Designing a nanobody against a putative pre-16S rRNA nuclease

The starting design is a 117-residue nanobody that sits across a helix of its target, a putative pre-16S rRNA nuclease from the Terrabacteria group, and reaches onto neighbouring strands and loops. Every structure here, and every gain, loss or tie, is estimated by computation rather than measured.

Target sequence: MSRLLGLDIGEKRIGIAISDAMGWIATPHSVYLRVGYGPDVRHIQQLMQQLGADSVVVGLPRNMDGSLGPSAMKAQAFADKLTEAGIPVTFWDERLSTVSAQRSLIEGGMRRQQRRDTVDKVAAAVILQAYLDAHTNQ

Starting nanobody: QVQLVESGGGLVQAGGSLRLSCAASGIGDGILDTAWYRQDPGKQRALVARIYPDGETIYDDSVKGRFTISRDNAKNTVHLQMNSLKPEDTAVYYCNALSSENLDQYWGQGTQVTVSS

This is the structural model for those sequences.
Amino acid sequence: MSRLLGLDIGEKRIGIAISDAMGWIATPHSVYLRVGYGPDVRHIQQLMQQLGADSVVVGLPRNMDGSLGPSAMKAQAFADKLTEAGIPVTFWDERLSTVSAQRSLIEGGMRRQQRRDTVDKVAAAVILQAYLDAHTNQ
Amino acid sequence: QVQLVESGGGLVQAGGSLRLSCAASGIGDGILDTAWYRQDPGKQRALVARIYPDGETIYDDSVKGRFTISRDNAKNTVHLQMNSLKPEDTAVYYCNALSSENLDQYWGQGTQVTVSS
């Protein structure tokens, strides 16, 4: 079984997490500073090769009414470029309750600018972990 | 069971028009967005146009001003009006829908568009 990459796609940065080979545990990996679609997609491709991942989970921030707002549309735009590059993409709803519980660990001890970069990759891990948890009990 | 069925493809001369349709069935609580993608031989699917329930649309730069995506929510049908067709528009066109319940993506089987010079 190949690893999964978890992505928290923002305007300036992409938070990145990686799963173990068995799909049990998501771990924060890195934060990538965006340059433009071409270099950004190449960076994701290179990481997937280096880490042995063959698909990605992209968090989608939905509005309270369930609709897709500007942030989700921007994440979809990046996901379209990943798809065009041959990377399989699965979306994950960021509103799920298990994600909130795990996110509390991040906020309990971190409030610095340096910690914002850490928060992005941990947010990606929270997204990926919630996806893995939902698919482990199938 | 969710099904997306495309129709309206075919052979047309450059400068002509086609209207693609995508009929959706089996999608329970609704659709968050609907899109048309194209796939060239040996390449991956690339976005052509997307429409959201509020009517907002997104187009690939190569088709802006020539293609129009529209949605009939009452019939769960999406259309792609393709005007001023060029030979480079030749591809298989796929309908795509994003489900509101699980964020699952659903794909049609594709419809061929061939534009002769």

Residues are numbered sequentially along each chain, not by an antibody scheme. The nanobody's CDR1, CDR2 and framework meet the helix carrying the target's Met73, Gln76, Asp80 and Glu84, while CDR3 lies against the target's Phe91 and Arg62. Each trial mutates the nanobody and is compared with the incumbent, the best design so far.

1. What happens with tryptophan in place of Tyr52 and arginine in place of Ser100? In CDR2, Tyr52 rests on the target's Leu68 and Met73 and hydrogen-bonds to Gln76; in CDR3, Ser100 has a backbone hydrogen bond with the target's Arg62. Prediction: The variant is far inferior by the score, with no reliable docked structure. Tryptophan may be too bulky, or arginine may repel Arg62, but their effects cannot be separated.

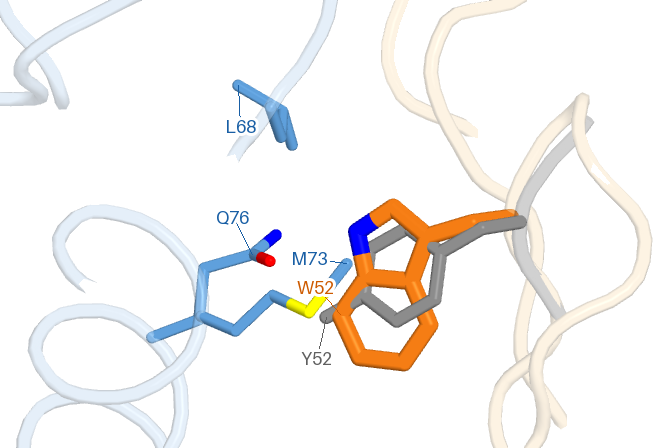
Tryptophan at 52, overlaid on the incumbent's pose near Leu68, Met73 and Gln76, with the old side chain gray, the new one orange and target residues blue. Throughout, dashed lines are the polar contacts of just the one model drawn; only those that persist from model to model count as bonds in the text.

2. How does the design fare with tyrosine in place of Asp33 and serine in place of Gln105? Asp33, in CDR1, hydrogen-bonds to the target's Gln76, and Gln105, in CDR3, leans on its Phe91. Prediction: Computed affinity is much lower, and the nanobody's placement becomes uncertain. Crowding by tyrosine and lost packing with serine are both plausible causes.

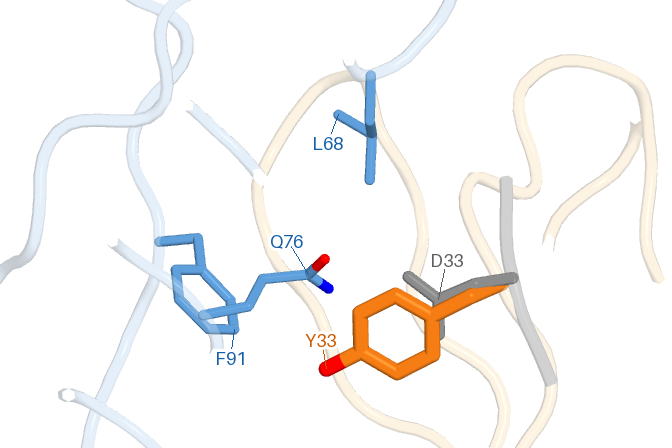
Tyrosine at 33, overlaid on the incumbent's pose, with the target's Leu68, Gln76 and Phe91.

3. What about lysine in place of Arg50? This CDR2 arginine forms a salt bridge with the target's Asp80. Prediction: The mutant is expected to bind far worse and finds no dependable pose. Lysine keeps the charge, so arginine's reach, or its ability to offer a carboxylate two hydrogen bonds, probably matters.

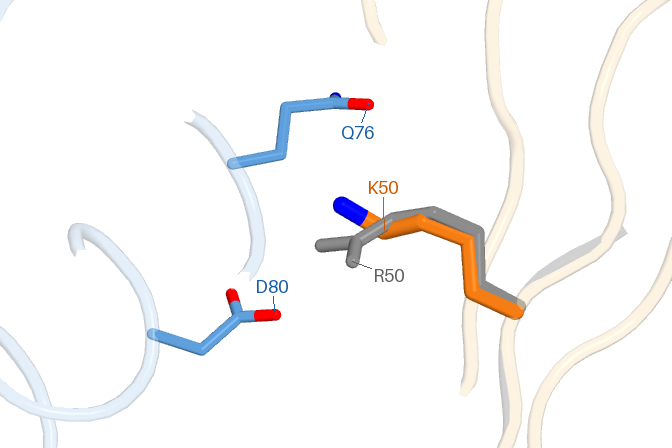
Lysine at 50, overlaid on the incumbent's pose, with the target's Gln76 and Asp80.

4. What follows from methionine in place of Tyr52 and tyrosine in place of Leu98? Tyr52 touches the target's Leu68, Met73 and Gln76, while Leu98, in CDR3, sits against its Phe91. Prediction: Together they greatly destabilize the modelled complex, leaving no trustworthy contacts. Methionine lacks the ring and hydroxyl, and tyrosine may overfill the space at 98; either could be responsible.

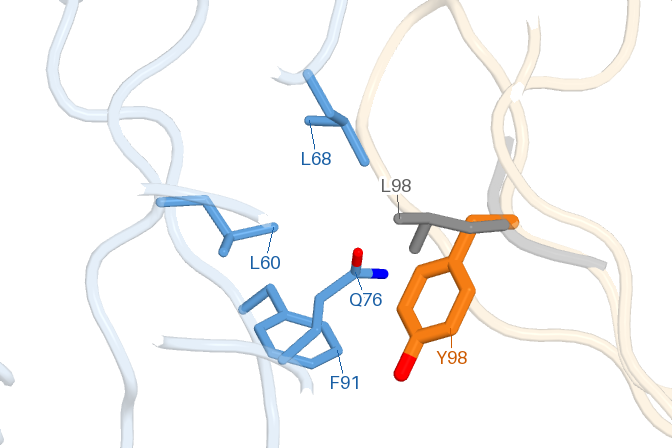
Tyrosine at 98, overlaid on the incumbent's pose, with the target's Leu60, Leu68, Gln76 and Phe91.

5. What does lysine in place of Asp33 do? The aspartate accepts a hydrogen bond from the target's Gln76. Prediction: Modelled affinity falls steeply, and no clear binding mode emerges. A long, positive side chain may be hard to house beside the target's Leu68 and Gln76.

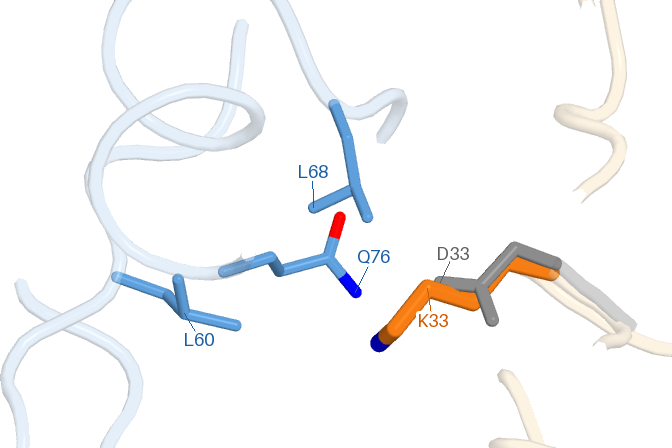
Lysine at 33, overlaid on the incumbent's pose, with the target's Leu60, Leu68 and Gln76.

6. How do glutamate in place of Asp33 and threonine in place of Ser100 compare? The original residues hydrogen-bond to the target's Gln76 and Arg62, respectively. Prediction: By the score this pair is far inferior, and its docking is unresolved. Each mutation adds just one carbon, suggesting little tolerance for extra length at 33 or for branching at 100.

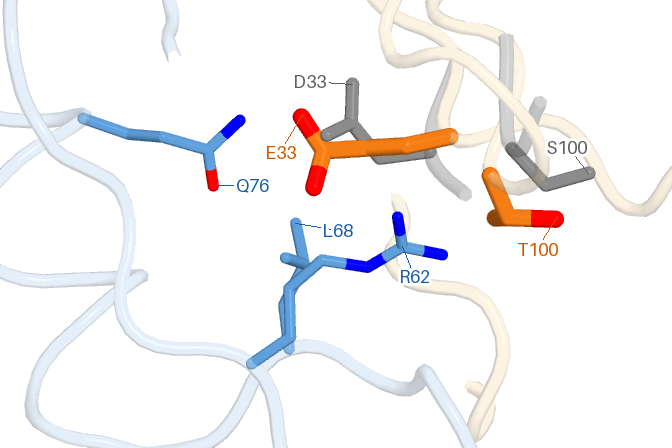
Glutamate at 33 and threonine at 100, overlaid on the incumbent's pose, with the target's Arg62, Leu68 and Gln76.

7. What comes of phenylalanine in place of Tyr52 and proline in place of Leu98? Tyr52 supplies packing and a hydrogen bond to the target's Gln76, and Leu98 contacts its Phe91. Prediction: The design is expected to bind much worse, with no convincing pose. Phenylalanine drops the hydroxyl and proline may distort CDR3, but this trial cannot apportion the loss.

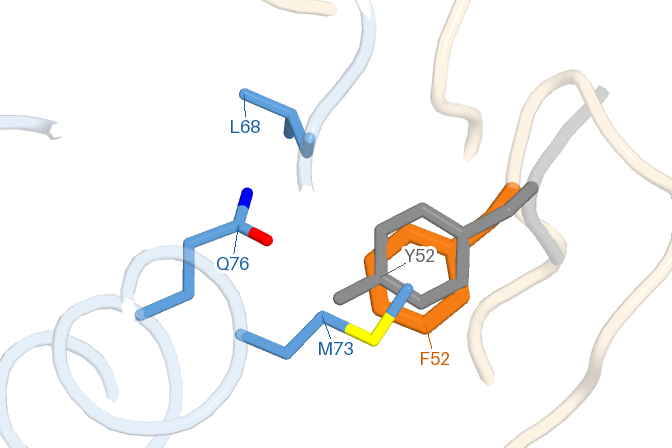
Phenylalanine at 52, overlaid on the incumbent's pose, with the target's Leu68, Met73 and Gln76.

8. What is the effect of leucine in place of Arg50? The arginine pairs with the target's Asp80. Prediction: The computed complex is strongly destabilized, and its arrangement is uncertain. Leucine offers Asp80 no polar partner; taken with the lysine result, this suggests a need for arginine itself.

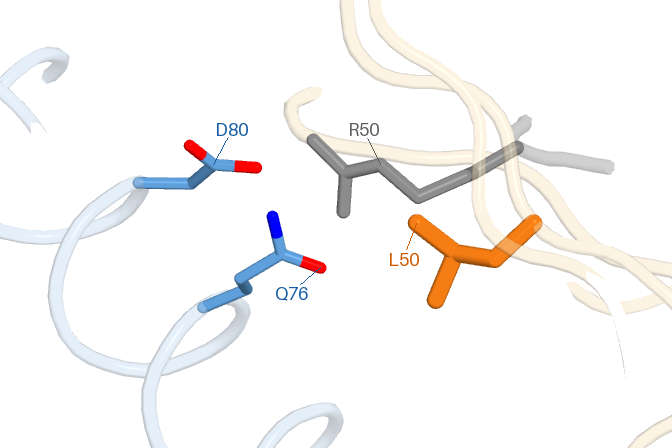
Leucine at 50, with the target's Gln76 and Asp80.

9. What happens with glutamine in place of Ser100? The serine is linked to the target's Arg62 by a backbone hydrogen bond. Prediction: Computed affinity is about the same, and the incumbent stays. Glutamine retains the bond, probably because a main-chain contact depends little on the side chain.

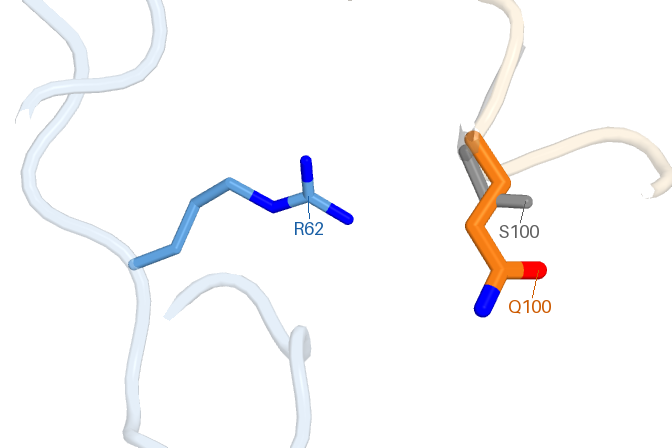
Glutamine at 100, with the target's Arg62.

10. How does leucine in place of Gln105 fare? The glutamine lies against the target's Phe91. Prediction: Much worse binding is expected, with no settled pose. Although leucine might seem to suit an aromatic neighbour, the site may need glutamine's polar tip or unbranched stem.

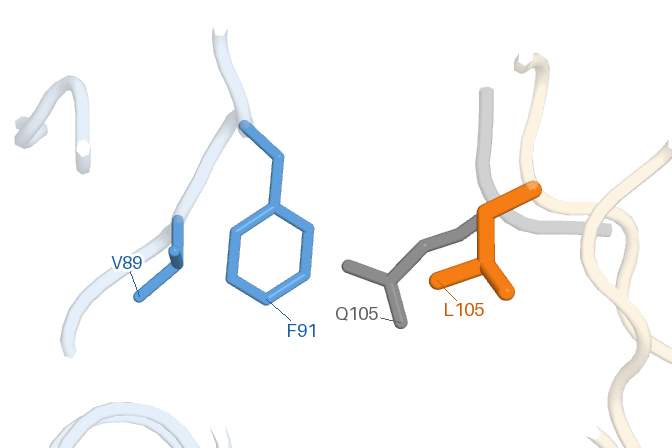
Leucine at 105, overlaid on the incumbent's pose, with the target's Val89 and Phe91.

11. What about phenylalanine in place of Tyr52 on its own? The tyrosine covers the target's Leu68 and Met73 and hydrogen-bonds to Gln76. Prediction: The mutant is far inferior by the score and cannot be placed with confidence. Only the hydroxyl is removed, so its bond to Gln76 is probably important. This mutation could explain trial 7 without the proline.

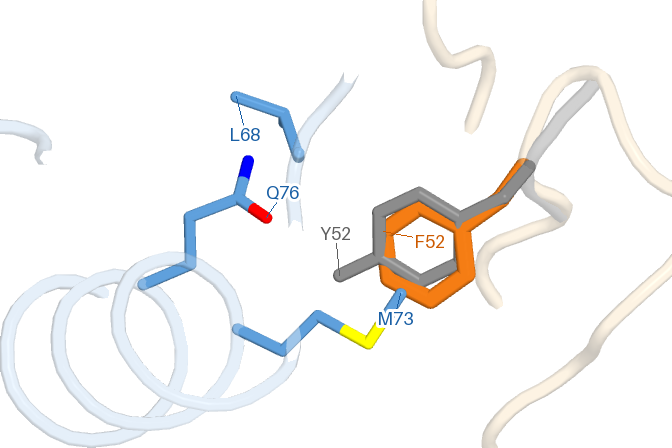
Phenylalanine at 52, overlaid on the incumbent's pose, with the target's Leu68, Met73 and Gln76.

12. What does threonine in place of Asp33 do? The aspartate's contact is its hydrogen bond to the target's Gln76. Prediction: Computed affinity is higher, and this design becomes the incumbent. Thr33 only grazes the target's Leu68 and Gln76, so the hydrogen bond appears dispensable. A short, neutral residue may fit where longer ones do not, while avoiding the cost of burying a charge.

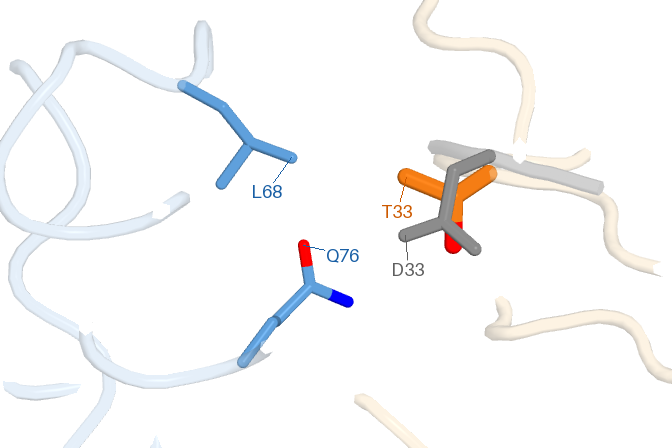
Threonine at 33, with the target's Leu68 and Gln76.

13. With Thr33 carried forward, what follows from methionine in place of Thr34? This CDR1 threonine has no consistent contact with the target. Prediction: The mutation stabilizes the modelled complex and is kept. Met34 has no lasting contact either, so the interface does not explain the gain; better packing within the nanobody is one possibility.

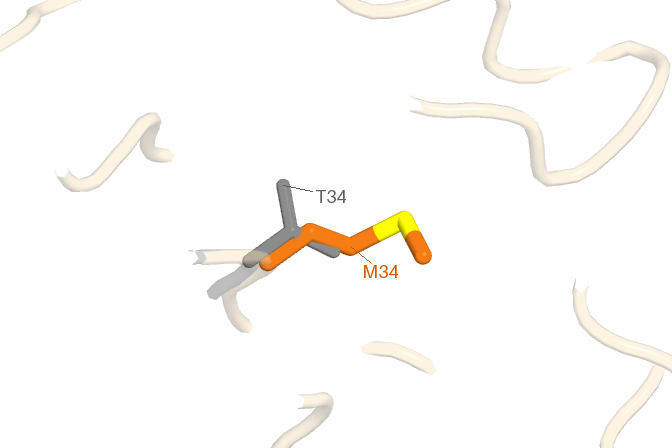
Methionine at 34, with no target residue near enough to draw.

14. How does asparagine in place of Tyr52 compare? The tyrosine spans the target's Leu68, Met73 and Gln76. Prediction: The design is expected to bind far worse and lacks a credible pose. Asparagine can hydrogen-bond but is short and has no ring. Together with the phenylalanine result, this suggests that both ring and hydroxyl are needed.

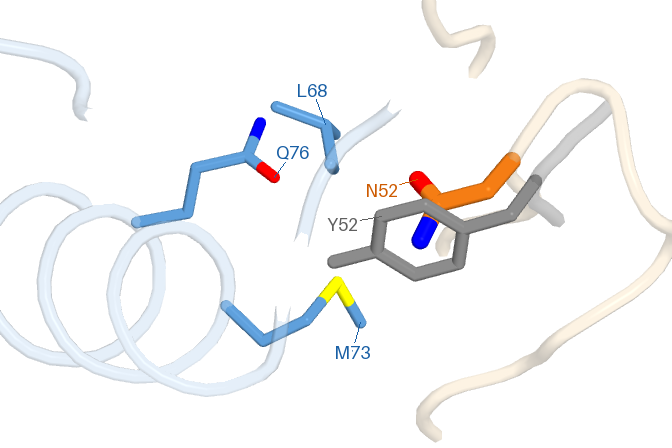
Asparagine at 52, with the target's Leu68, Met73 and Gln76.

15. What comes of valine in place of Ile58 and glycine in place of Asn102? Ile58, in CDR2, just brushes the target's Met73, while Asn102, in CDR3, makes no regular contact. Prediction: The pair is superior by the score, and both mutations enter the incumbent. Val58 still skims Met73 and Gly102 stays clear, but the nanobody's Tyr52 now also packs against the target's Gln76. The smaller residues may let the loops settle, though neither can be credited alone.

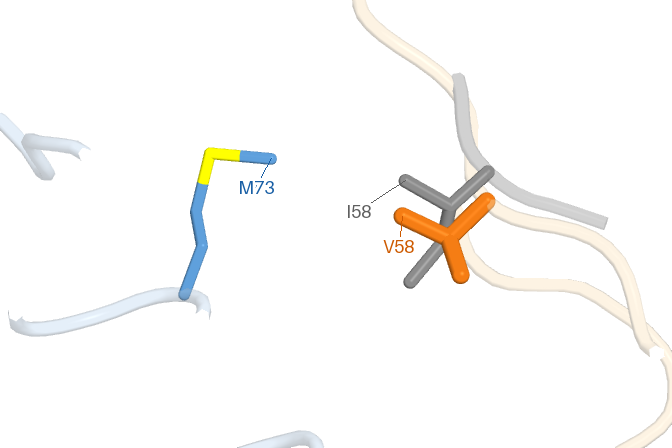
Valine at 58, with the target's Met73.

16. What is the effect of arginine in place of Gly30 and alanine in place of Ser99? Neither the CDR1 glycine nor the CDR3 serine holds a contact with the target. Prediction: Modelled affinity is essentially unchanged, and neither mutation is kept. Both new residues stay off the interface, which may explain the tie, although the nanobody's Ser100 gains a hydrogen bond to the target's Arg62.

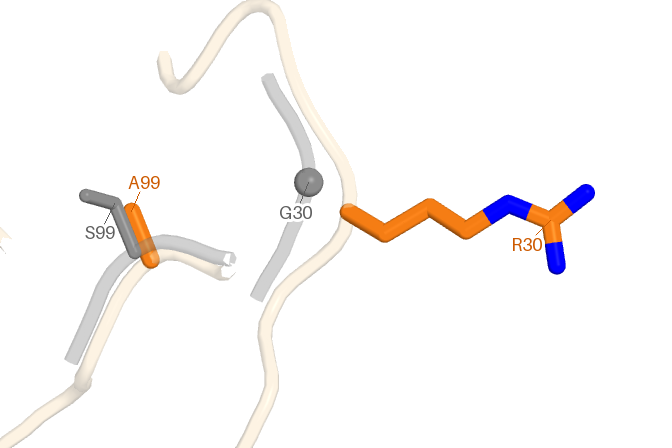
Arginine at 30 and alanine at 99, with no target residue near enough to draw.

17. What about arginine in place of Gly30 together with glycine in place of Asp54? Like Gly30, Asp54 in CDR2 has no persistent target contact. Prediction: The variant is about level by the score, so the incumbent stands. Neither new residue engages the target, and the added bond from the nanobody's Ser100 to the target's Arg62 again brings no net benefit.

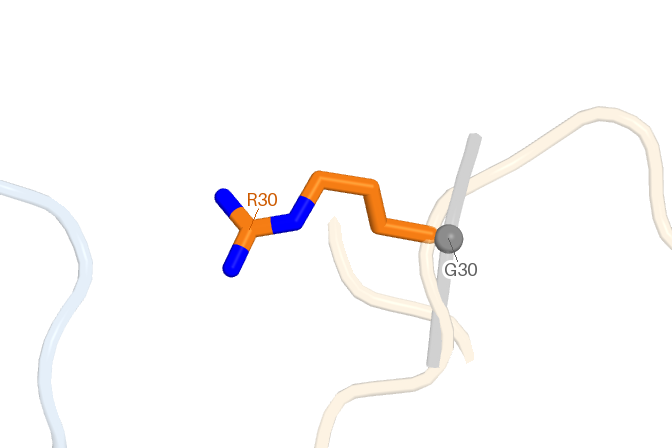
Arginine at 30, with no target residue near enough to draw.

18. What happens with tyrosine in place of Leu32? This CDR1 leucine rests on the target's Leu68. Prediction: The mutant is expected to bind worse and is set aside. Tyr32 keeps that packing and adds a hydrogen bond to the backbone of Leu68, but the nanobody's Leu103 loses contact with the target's Phe91 and Trp92. The larger ring may shift the nanobody, costing more than the new bond returns.

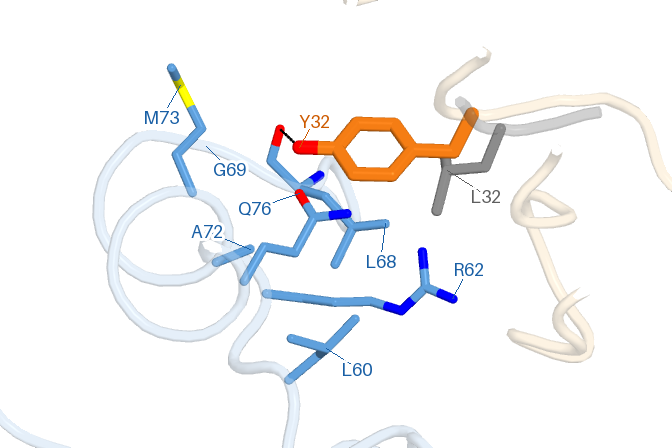
Tyrosine at 32, with the target's Leu60, Arg62, Leu68, Gly69, Ala72, Met73 and Gln76.

The best design overall comes from trial 15 and carries Thr33, Met34, Val58 and Gly102. It is far superior to the start by the score, and its interface is predicted with confidence.

Final nanobody: QVQLVESGGGLVQAGGSLRLSCAASGIGDGILTMAWYRQDPGKQRALVARIYPDGETVYDDSVKGRFTISRDNAKNTVHLQMNSLKPEDTAVYYCNALSSEGLDQYWGQGTQVTVSS

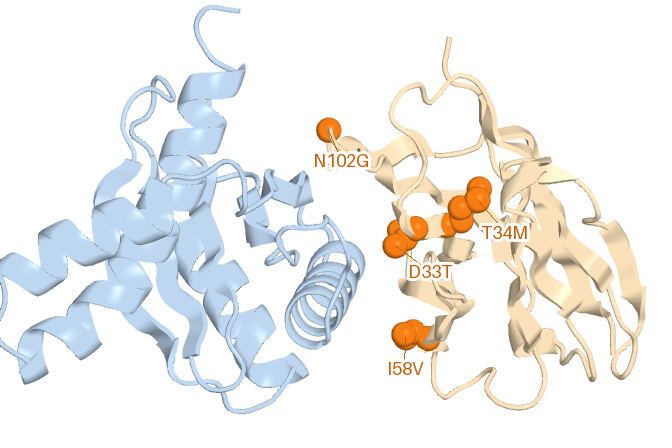
The final complex, with the target pale blue, the nanobody pale orange and side chains that differ from the start as orange spheres.

What does this target want from a binder? Along its helix, the predictions favor arginine at nanobody position 50 to pair with the target's Asp80, and tyrosine at 52 to cover Leu68 and Met73 while bonding to Gln76. The nanobody's Tyr37 also bonds to Asp80, and its Gln44, Ala46, Leu47 and Glu56 add packing, though none of these is varied here.

On the strands, the favored design sets its Leu98, Leu103 and Gln105 against the target's Phe91. Gln105 also bonds to the backbone of the target's Val89, which may be why leucine substitutes poorly. Position 100 accepts serine or glutamine for its backbone bond with the target's Arg62. In CDR1, the predictions favor leucine at 32, a short neutral residue at 33 and methionine at 34.

They argue against replacing Arg50, Tyr52 or Gln105, even with similar residues, and against long or bulky side chains at 33. An extra hydrogen bond is not enough by itself: the predicted gains all come at or beyond the margins of the contact surface, with the main anchors left intact.